The starting design was a 90-residue helical minibinder that lay with its second helix across a SnoaL-like domain-containing protein from Alphaproteobacteria. All structures and binding outcomes described here were computed, not measured.

Target sequence: MLDDVIARYIQSYNARDIDGMLDCVTDDVVFENISNAGGSMRLDGKDMMRQVAELSGNAFSYRRQRLINVVSGAGKAAAEIEFEGKAAVDLPNGIKAGETVKVRGASFFEFRGNLLCRIADYS

Starting design: MSREVAEDLAESFDDFPDDFNETLKLYGELLAKYGEAGVRALRAVRKRLRRLGIKLDIRLARRATLALMEEYGGDPTDAQVDAAIRRFRR

Structure prediction before any mutation:
């Protein structure tokens, strides 16, 4: 149940299916990305998530997330994530277009019913 | 997303190398509120900061760009850009 919606969200991300990703979240979703290399970002609502998902997808010619481990309970979950991406443009920290990056991180999720109302990605 | 926006975003990653997430958010905000005219205004601010030798700080660029769009609606003149930069640089 909880793992089902997280799995669908990640599968949609990997398929570049932004509509599929947004079908997994509430209208008032909060998305956060906290990165040591790139600072932090908070997006409120589906419209902002859509805009940023489209922009960030263009930064990589290939990208995927892999769920490594998931712990869930009490309407929340934490997941270990492996990100792999091939830069489509020059990126911060000296990453050149064509270069592959691999990052291990964590994602925290909160649920309302069967939908994600909060997503926080740490890396 | 147009090729011009994608190219402009790539340049902004170089201009704001420590602010990947905030750069993405800024482009998202500008596109949602103003469309591509917002991106062009940000480009004008970035270009002017480089010419003036002022450190490319994303918070300054954001504030100047948002003010320019609110006041002029798009395609600001160099003088308008300079005034916005001076206003928020202090």
């Amino acid at each position: 149940m909880l793992d089902d919606v997280i799995a669908r969200y990640i599968q949609s991300y990997n398929a570049r299916d932004i509509d599929g990703m947004l079908d997994c979240v509430t209208d008032d979703v909060v998305f956060e990305n906290i990165s040591n290399a790139g600072g932090s970002m908070r997006l409120d609502g589906k419209d902002m998530m859509r805009q940023v998902a489209e922009l960030s997808g263009n930064a990589f010619s290939y990208r995927r997330q892999r769920l490594i481990n998931v712990v869930s309970g009490a309407g929340k979950a934490a997941a270990e994530i492996e990100f792999e991406g091939k830069a489509a443009v020059d990126l911060p920290n000296g990453i050149k277009a064509g270069e592959t990056v691999k990052v291990r991180g964590a994602s925290f999720f909160e649920f309302r019913g069967n939908l994600l109302c909060r997503i926080a990605d740490y890396s | 997303m147009s090729r011009e926006v994608a190219e402009d975003l790539a340049e902004s990653f170089d201009d704001f190398p420590d602010d990947f997430n905030e750069t993405l958010k800024l482009y998202g905000e500008l596109l949602a509120k103003y469309g591509e005219a917002g991106v062009r205004a940000l480009r004008a601010v970035r270009k002017r900061l480089r010419r003036l030798g002022i450190k490319l700080d994303i918070r300054l660029a954001r504030r100047a760009t948002l003010a320019l769009m609110e006041e002029y609606g798009g395609d600001p003149t160099d003088a308008q850009v300079d005034a916005a930069i001076r206003r928020f640089r202090r």

Along that second helix, the binder's Asn21 and Lys25 met the target's strands, while Leu24, Tyr27 and Leu31 gathered around Leu55 on a target helix. Nearby, the binder's Ala10, Phe13 and Phe20 rested against a target loop carrying Val89, Leu91 and Pro92. Each variant was made from the best design so far, initially this one, and compared with it.

Let's talk about F13I, which replaced a first-helix phenylalanine lying against the target's Leu91 and Pro92. Predicted binding hardly changed, and Phe13 stayed. Isoleucine kept only the Pro92 contact, and the binder's Asn21 lost its hydrogen bonds to the backbone of target Asn33 and Gly38, apparently at little cost.

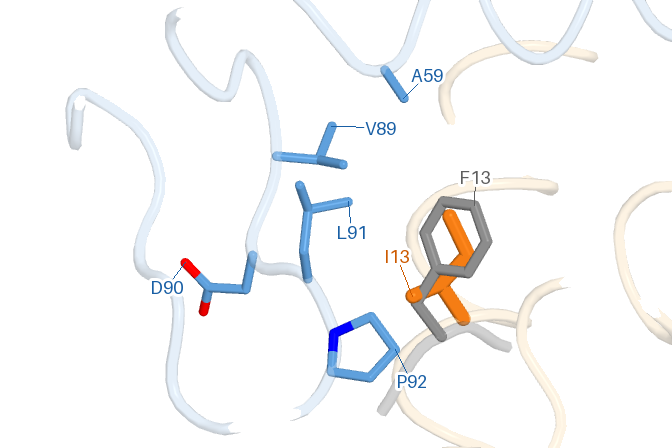
F13I, with the old side chain in gray, the new one in orange, and target residues including Leu91 and Pro92 in blue. Here and below, any dashes link polar atoms that lie close in one sampled model; some don't hold up in repeat predictions, and the text doesn't count them.

L24K put a lysine in place of the leucine that met the target's Leu55 and Ser56. Taken on its own, it appeared to disfavor binding in the prediction, and it was dropped. The variant could not be placed reliably on the target, perhaps because burying a charge beside Leu55 is costly.

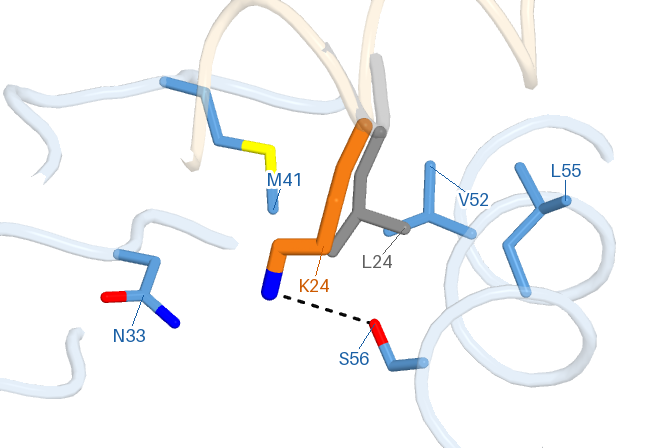
L24K among target residues including Val52, Leu55 and Ser56.

P17M changed a proline in the loop between the binder's first two helices, where it grazed the target's Pro92. This variant's predicted binding fell far below that of the best design so far, and no dependable arrangement of the complex emerged. Proline restricts the backbone, so its value may lie in shaping the loop more than in touching the target.

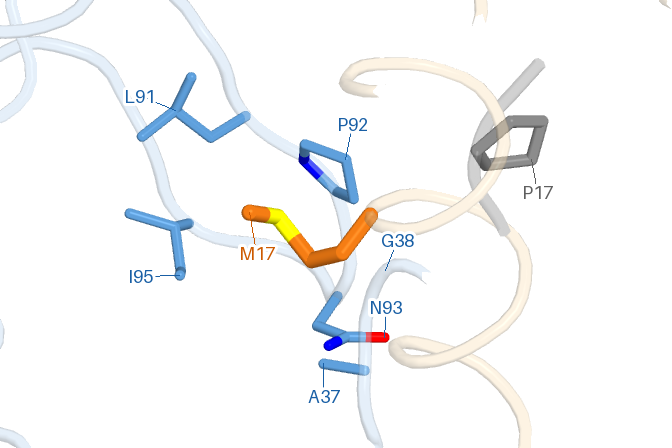
P17M laid onto the earlier design's pose, near target Gly38, Pro92 and Asn93.

Consider L31D, which swapped a second-helix leucine resting on the target's Leu55 for aspartate. It was predicted to hurt binding badly, and the binder's position became uncertain. A short, charged side chain is probably a poor partner for leucine, and aspartate also tends to destabilize helices.

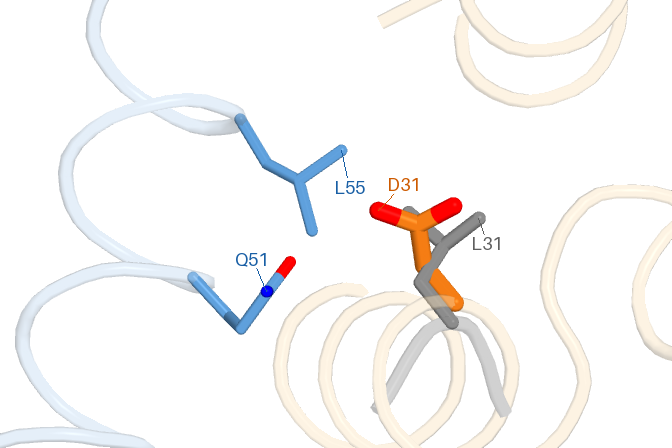
L31D laid onto the earlier design's pose, beside target Gln51 and Leu55.

Y27R replaced another neighbor of the target's Leu55, trading tyrosine for arginine. By itself, the substitution appeared to weigh heavily against computed binding. There was no trustworthy pose to inspect, but a flexible, charged side chain plausibly could not cover Leu55 as the aromatic ring had.

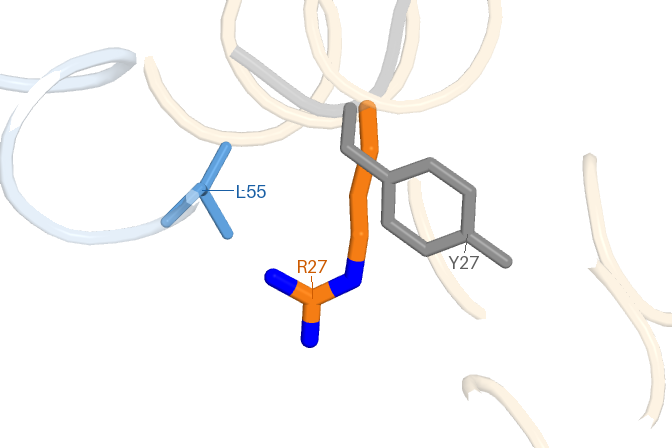
Y27R laid onto the earlier design's pose, beside target Leu55.

G28L added a side chain where a second-helix glycine had skimmed the target's Met48, Gln51 and Leu55. In modelled binding, the variant greatly underperformed the best design so far, and its placement was unresolved. Although leucine suits greasy surroundings, there was probably no room for it, as glycine lets two helices approach very closely.

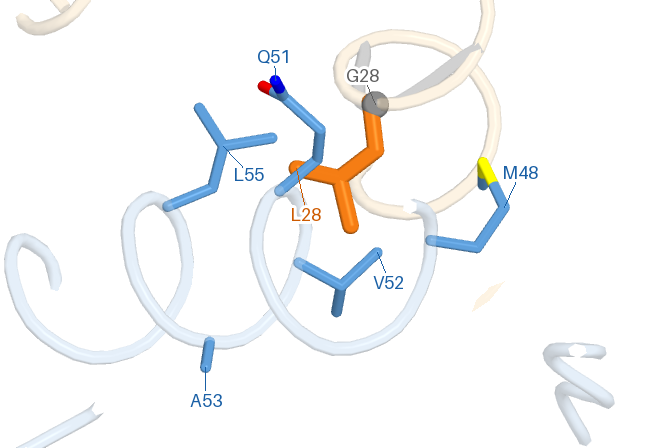
G28L laid onto the earlier design's pose, facing target Met48, Gln51, Val52 and Leu55.

Now take N21T. The binder's asparagine nestled against target Asn33 and the stretch from Gly39 to Met41, hydrogen bonding to the Asn33 side chain and the backbone of Asn33 and Gly39, while its own backbone bonded to Gly38. The substitution hurt predicted binding and left the pose in doubt. Threonine is polar too, but it is shorter and branched, and likely could not reach the same partners.

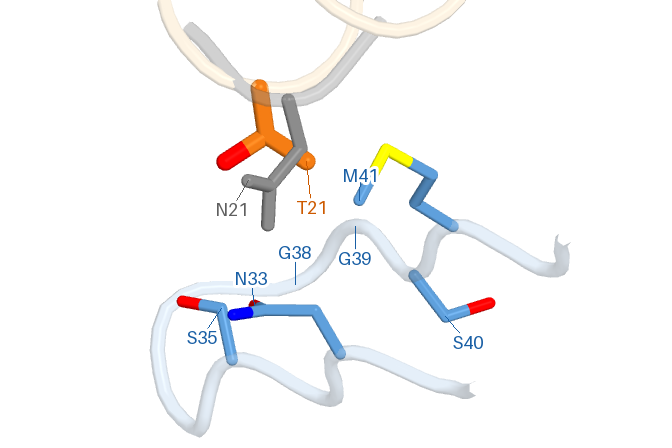
N21T near target Asn33, Gly38, Gly39, Ser40 and Met41.

S12V altered a first-helix serine that had no consistent contact with the target. Taken alone, it appeared to weaken modelled binding, so Ser12 stayed. No reliable complex was obtained, and the contacts do not explain the loss.

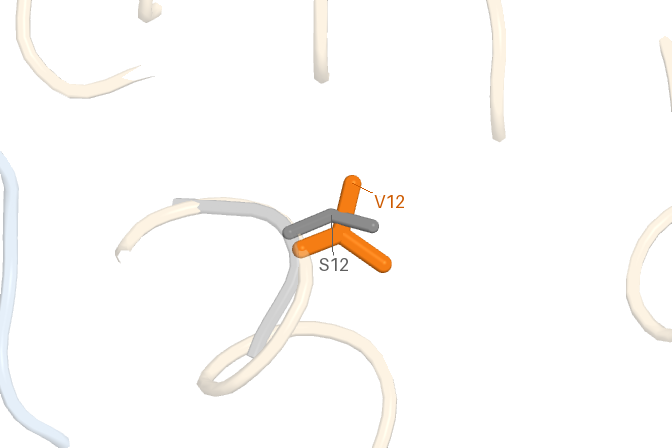
S12V, with no target residue close enough to be drawn.

F13L returned to the phenylalanine beside the target's Leu91 and Pro92. The variant's predicted binding paralleled that of the best design so far, and it was not adopted. Leucine only brushed target Val89 and Asp90, but the binder's Phe20 gained contacts with target Ala59 and Leu91, which may have compensated.

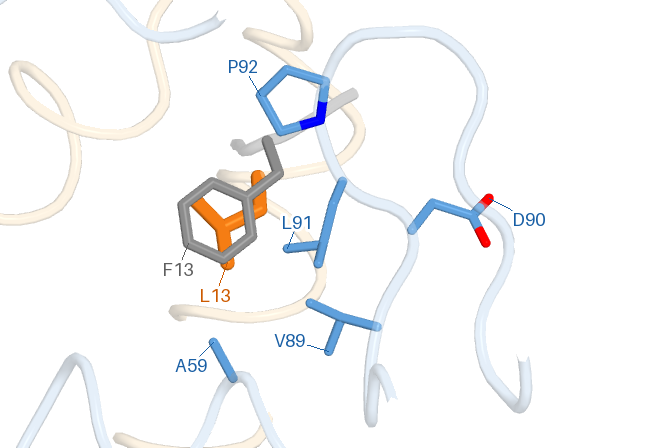
F13L with target Ala59 and the loop from Val89 to Pro92.

Let's turn to Y27F, which removed the hydroxyl from the tyrosine lying on the target's Leu55. It made little difference to computed binding, and Tyr27 was retained. Phenylalanine kept the Leu55 contact. Set beside the arginine result, this suggests that the ring mattered and the hydroxyl was dispensable.

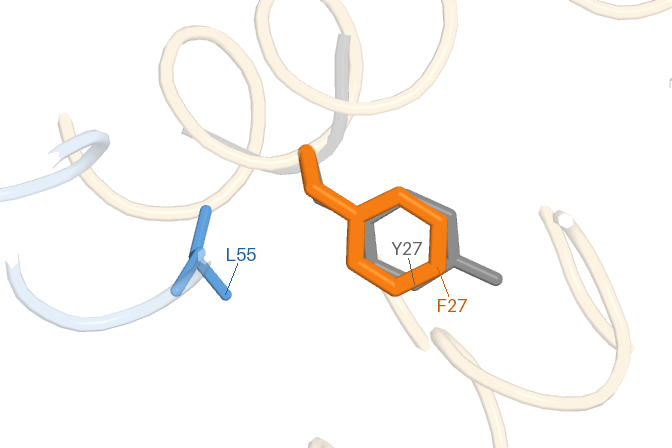
Y27F beside target Leu55.

E22D shortened a second-helix glutamate with no lasting partner on the target. On its own, it appeared neutral for predicted binding and was not kept. Aspartate made only glancing contact with target Ser40, so preserving the charge at this peripheral position probably disturbed little.

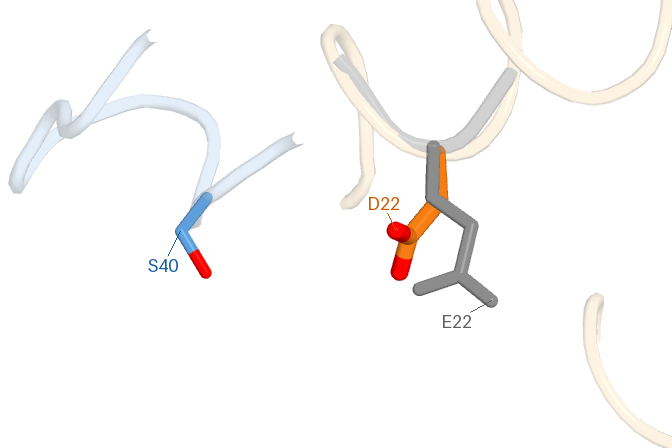
E22D beside target Ser40.

L49A trimmed a leucine in the binder's third helix that did not engage the target. The variant's modelled binding roughly matched that of the best design so far, which remained the starting sequence. Alanine made no regular contact either, consistent with a position outside the interface.

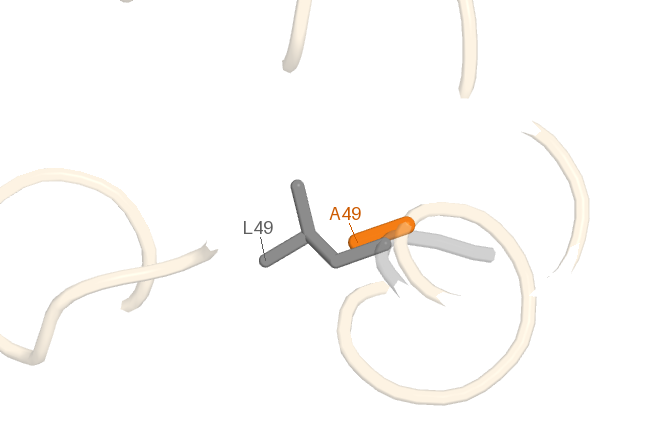
L49A, with no target residue near enough to show.

Consider A32V, which enlarged a second-helix alanine that touched the target's Gln51. It was predicted to help binding greatly and was carried forward. Valine kept the Gln51 contact and also reached target Asp47 and Met48. Its extra methyl groups probably filled space against the target helix that alanine had left open.

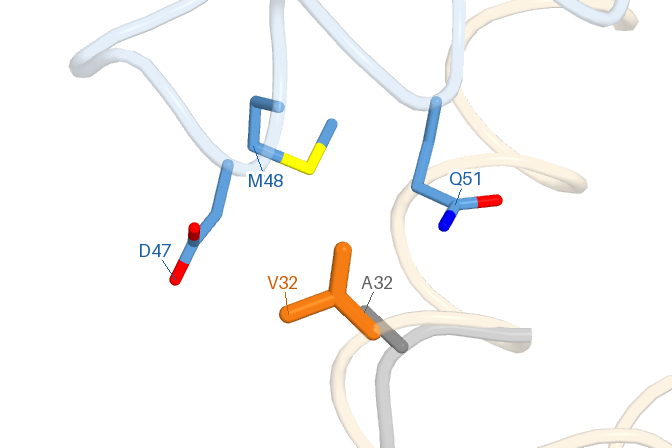
A32V against target Asp47, Met48 and Gln51.

L31T changed the leucine next door, which in the Val32 design lay against both Gln51 and Leu55 of the target. In isolation, it appeared to disfavor computed binding, and Leu31 stayed. Threonine lost Leu55 and only grazed Gln51. Together with the aspartate result, this points to a need for nonpolar reach at this position.

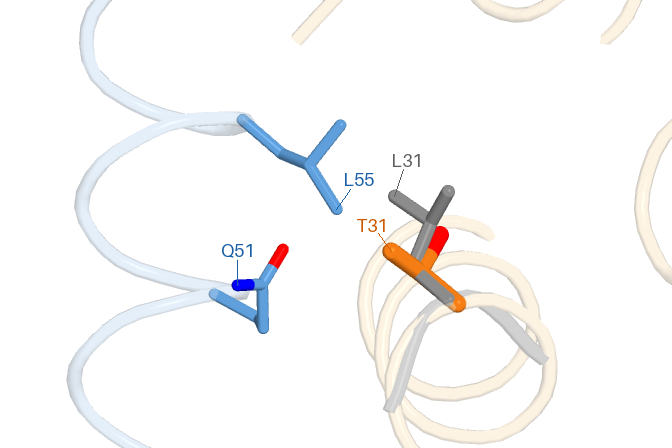
L31T beside target Gln51 and Leu55.

K25Q removed the charge from a second-helix lysine that lay along the target's Met41 and hydrogen bonded to the backbone of Arg42. The variant's predicted binding outperformed that of the best design so far, and Gln25 joined Val32. Glutamine made the same contacts, so they do not explain the gain. One possibility is that a neutral amide is cheaper to shield from water beside a methionine and an arginine.

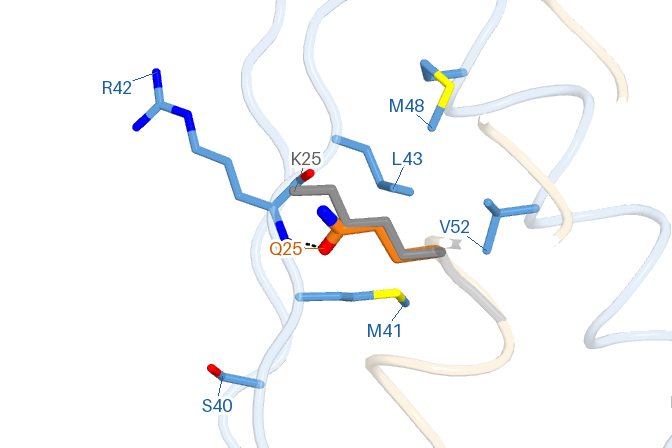
K25Q near target residues including Met41, Arg42 and Leu43.

Let's look at N21R, which put arginine in place of the asparagine bonded to the target's Asn33, Gly38 and Gly39. It hurt modelled binding and was set aside. Arginine still hydrogen bonded to Asn33 and touched target Ser35, Ser40 and Met41, but the bonds to the target backbone were gone. As with threonine, the likely problem was losing the close fit of asparagine's amide.

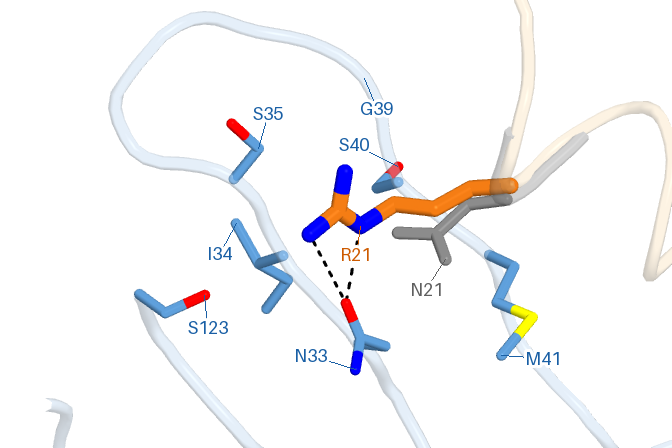
N21R among target residues including Asn33, Ser35, Ser40 and Met41.

F20Y added a hydroxyl to a second-helix phenylalanine that leaned on the target's Pro92 and shared a backbone hydrogen bond with Gly38. Taken on its own, it appeared binding-neutral in the prediction, and Phe20 remained. Tyrosine held on to Pro92 without the Gly38 bond, suggesting that the ring contact was enough here.

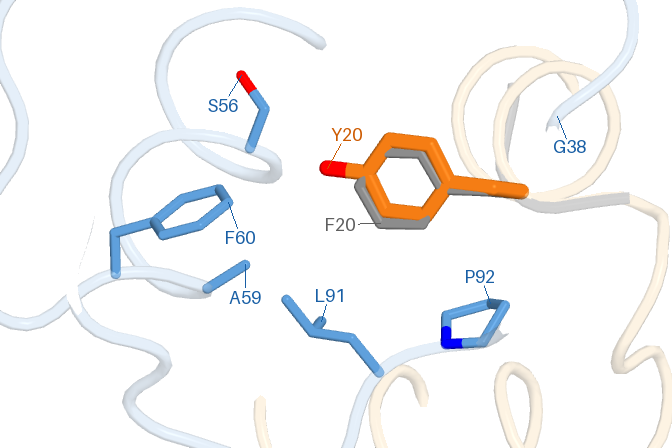
F20Y near target residues including Gly38, Phe60 and Pro92.

M1N replaced the binder's N-terminal methionine, which reached the target's Leu55 and Asn58. The variant's computed binding trailed that of the best design so far, so Met1 stayed. Asparagine made no persistent contact, probably because it was too short and polar to help cover Leu55.

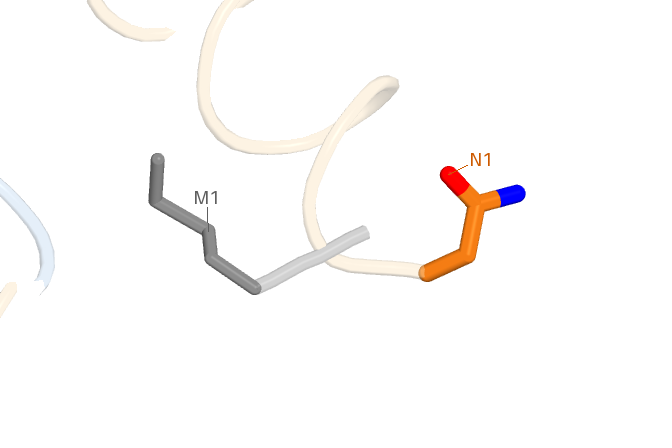
M1N, with the old binder laid onto the new pose and no target residue close enough to be drawn.

Now consider D14R, which reversed the charge of a first-helix aspartate in faint contact with the target's Asp90. It helped predicted binding and was kept. Arginine also only brushed Asp90, and no salt bridge was seen. The gain may have come from replacing repulsion between two acidic residues with a loose attraction.

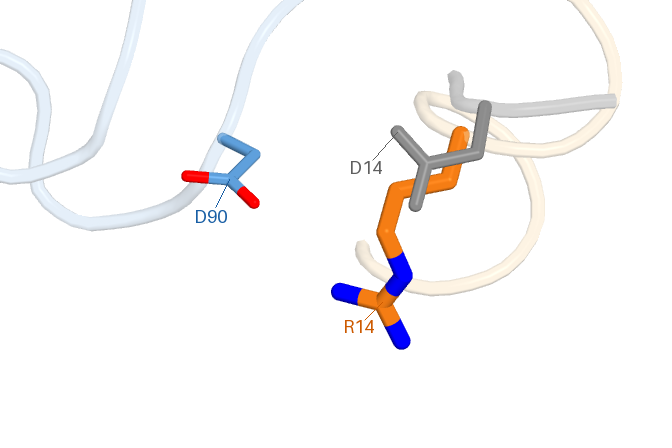
D14R beside target Asp90.

The best design overall was D14R/K25Q/A32V, which had a confidently modelled interface and was predicted to bind far better than the start.

Final design: MSREVAEDLAESFRDFPDDFNETLQLYGELLVKYGEAGVRALRAVRKRLRRLGIKLDIRLARRATLALMEEYGGDPTDAQVDAAIRRFRR

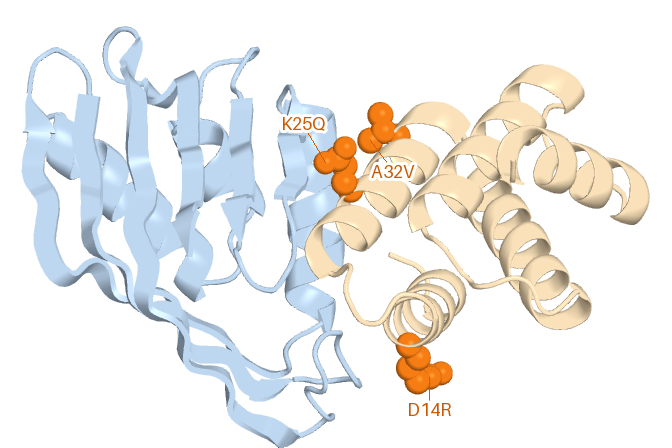
The whole final complex, with the target in pale blue, the binder in pale orange and the D14R/K25Q/A32V side chains as orange spheres.

Against this target, the predictions favor a nonpolar cover over Leu55, supplied by the binder's Met1, Leu9, Leu24 and Leu31. They also favor an aromatic ring at binder position 27, although Tyr27 was not among the final model's steady contacts. Size appears to matter along this face: glycine was much preferred to leucine at position 28, whereas valine was much preferred to alanine at position 32, where it met target Asp47, Met48 and Gln51.

At the target's strands, the predictions favor neutral amides that can bond to its backbone, with the binder's Asn21 facing Asn33 and Gly39, and its Gln25 facing Arg42. At the target loop around Pro92, they favor proline at binder position 17, whose backbone hydrogen bonded to target Asn93 in the final model, and arginine over aspartate at position 14. The neighboring binder positions look more forgiving, accepting phenylalanine, leucine or isoleucine at 13 and phenylalanine or tyrosine at 20.

The changes to avoid, on these predictions, are charged or small polar side chains around the target's Leu55 and, on the binder, bulk at position 28, valine at position 12, and the loss of Pro17 or Asn21.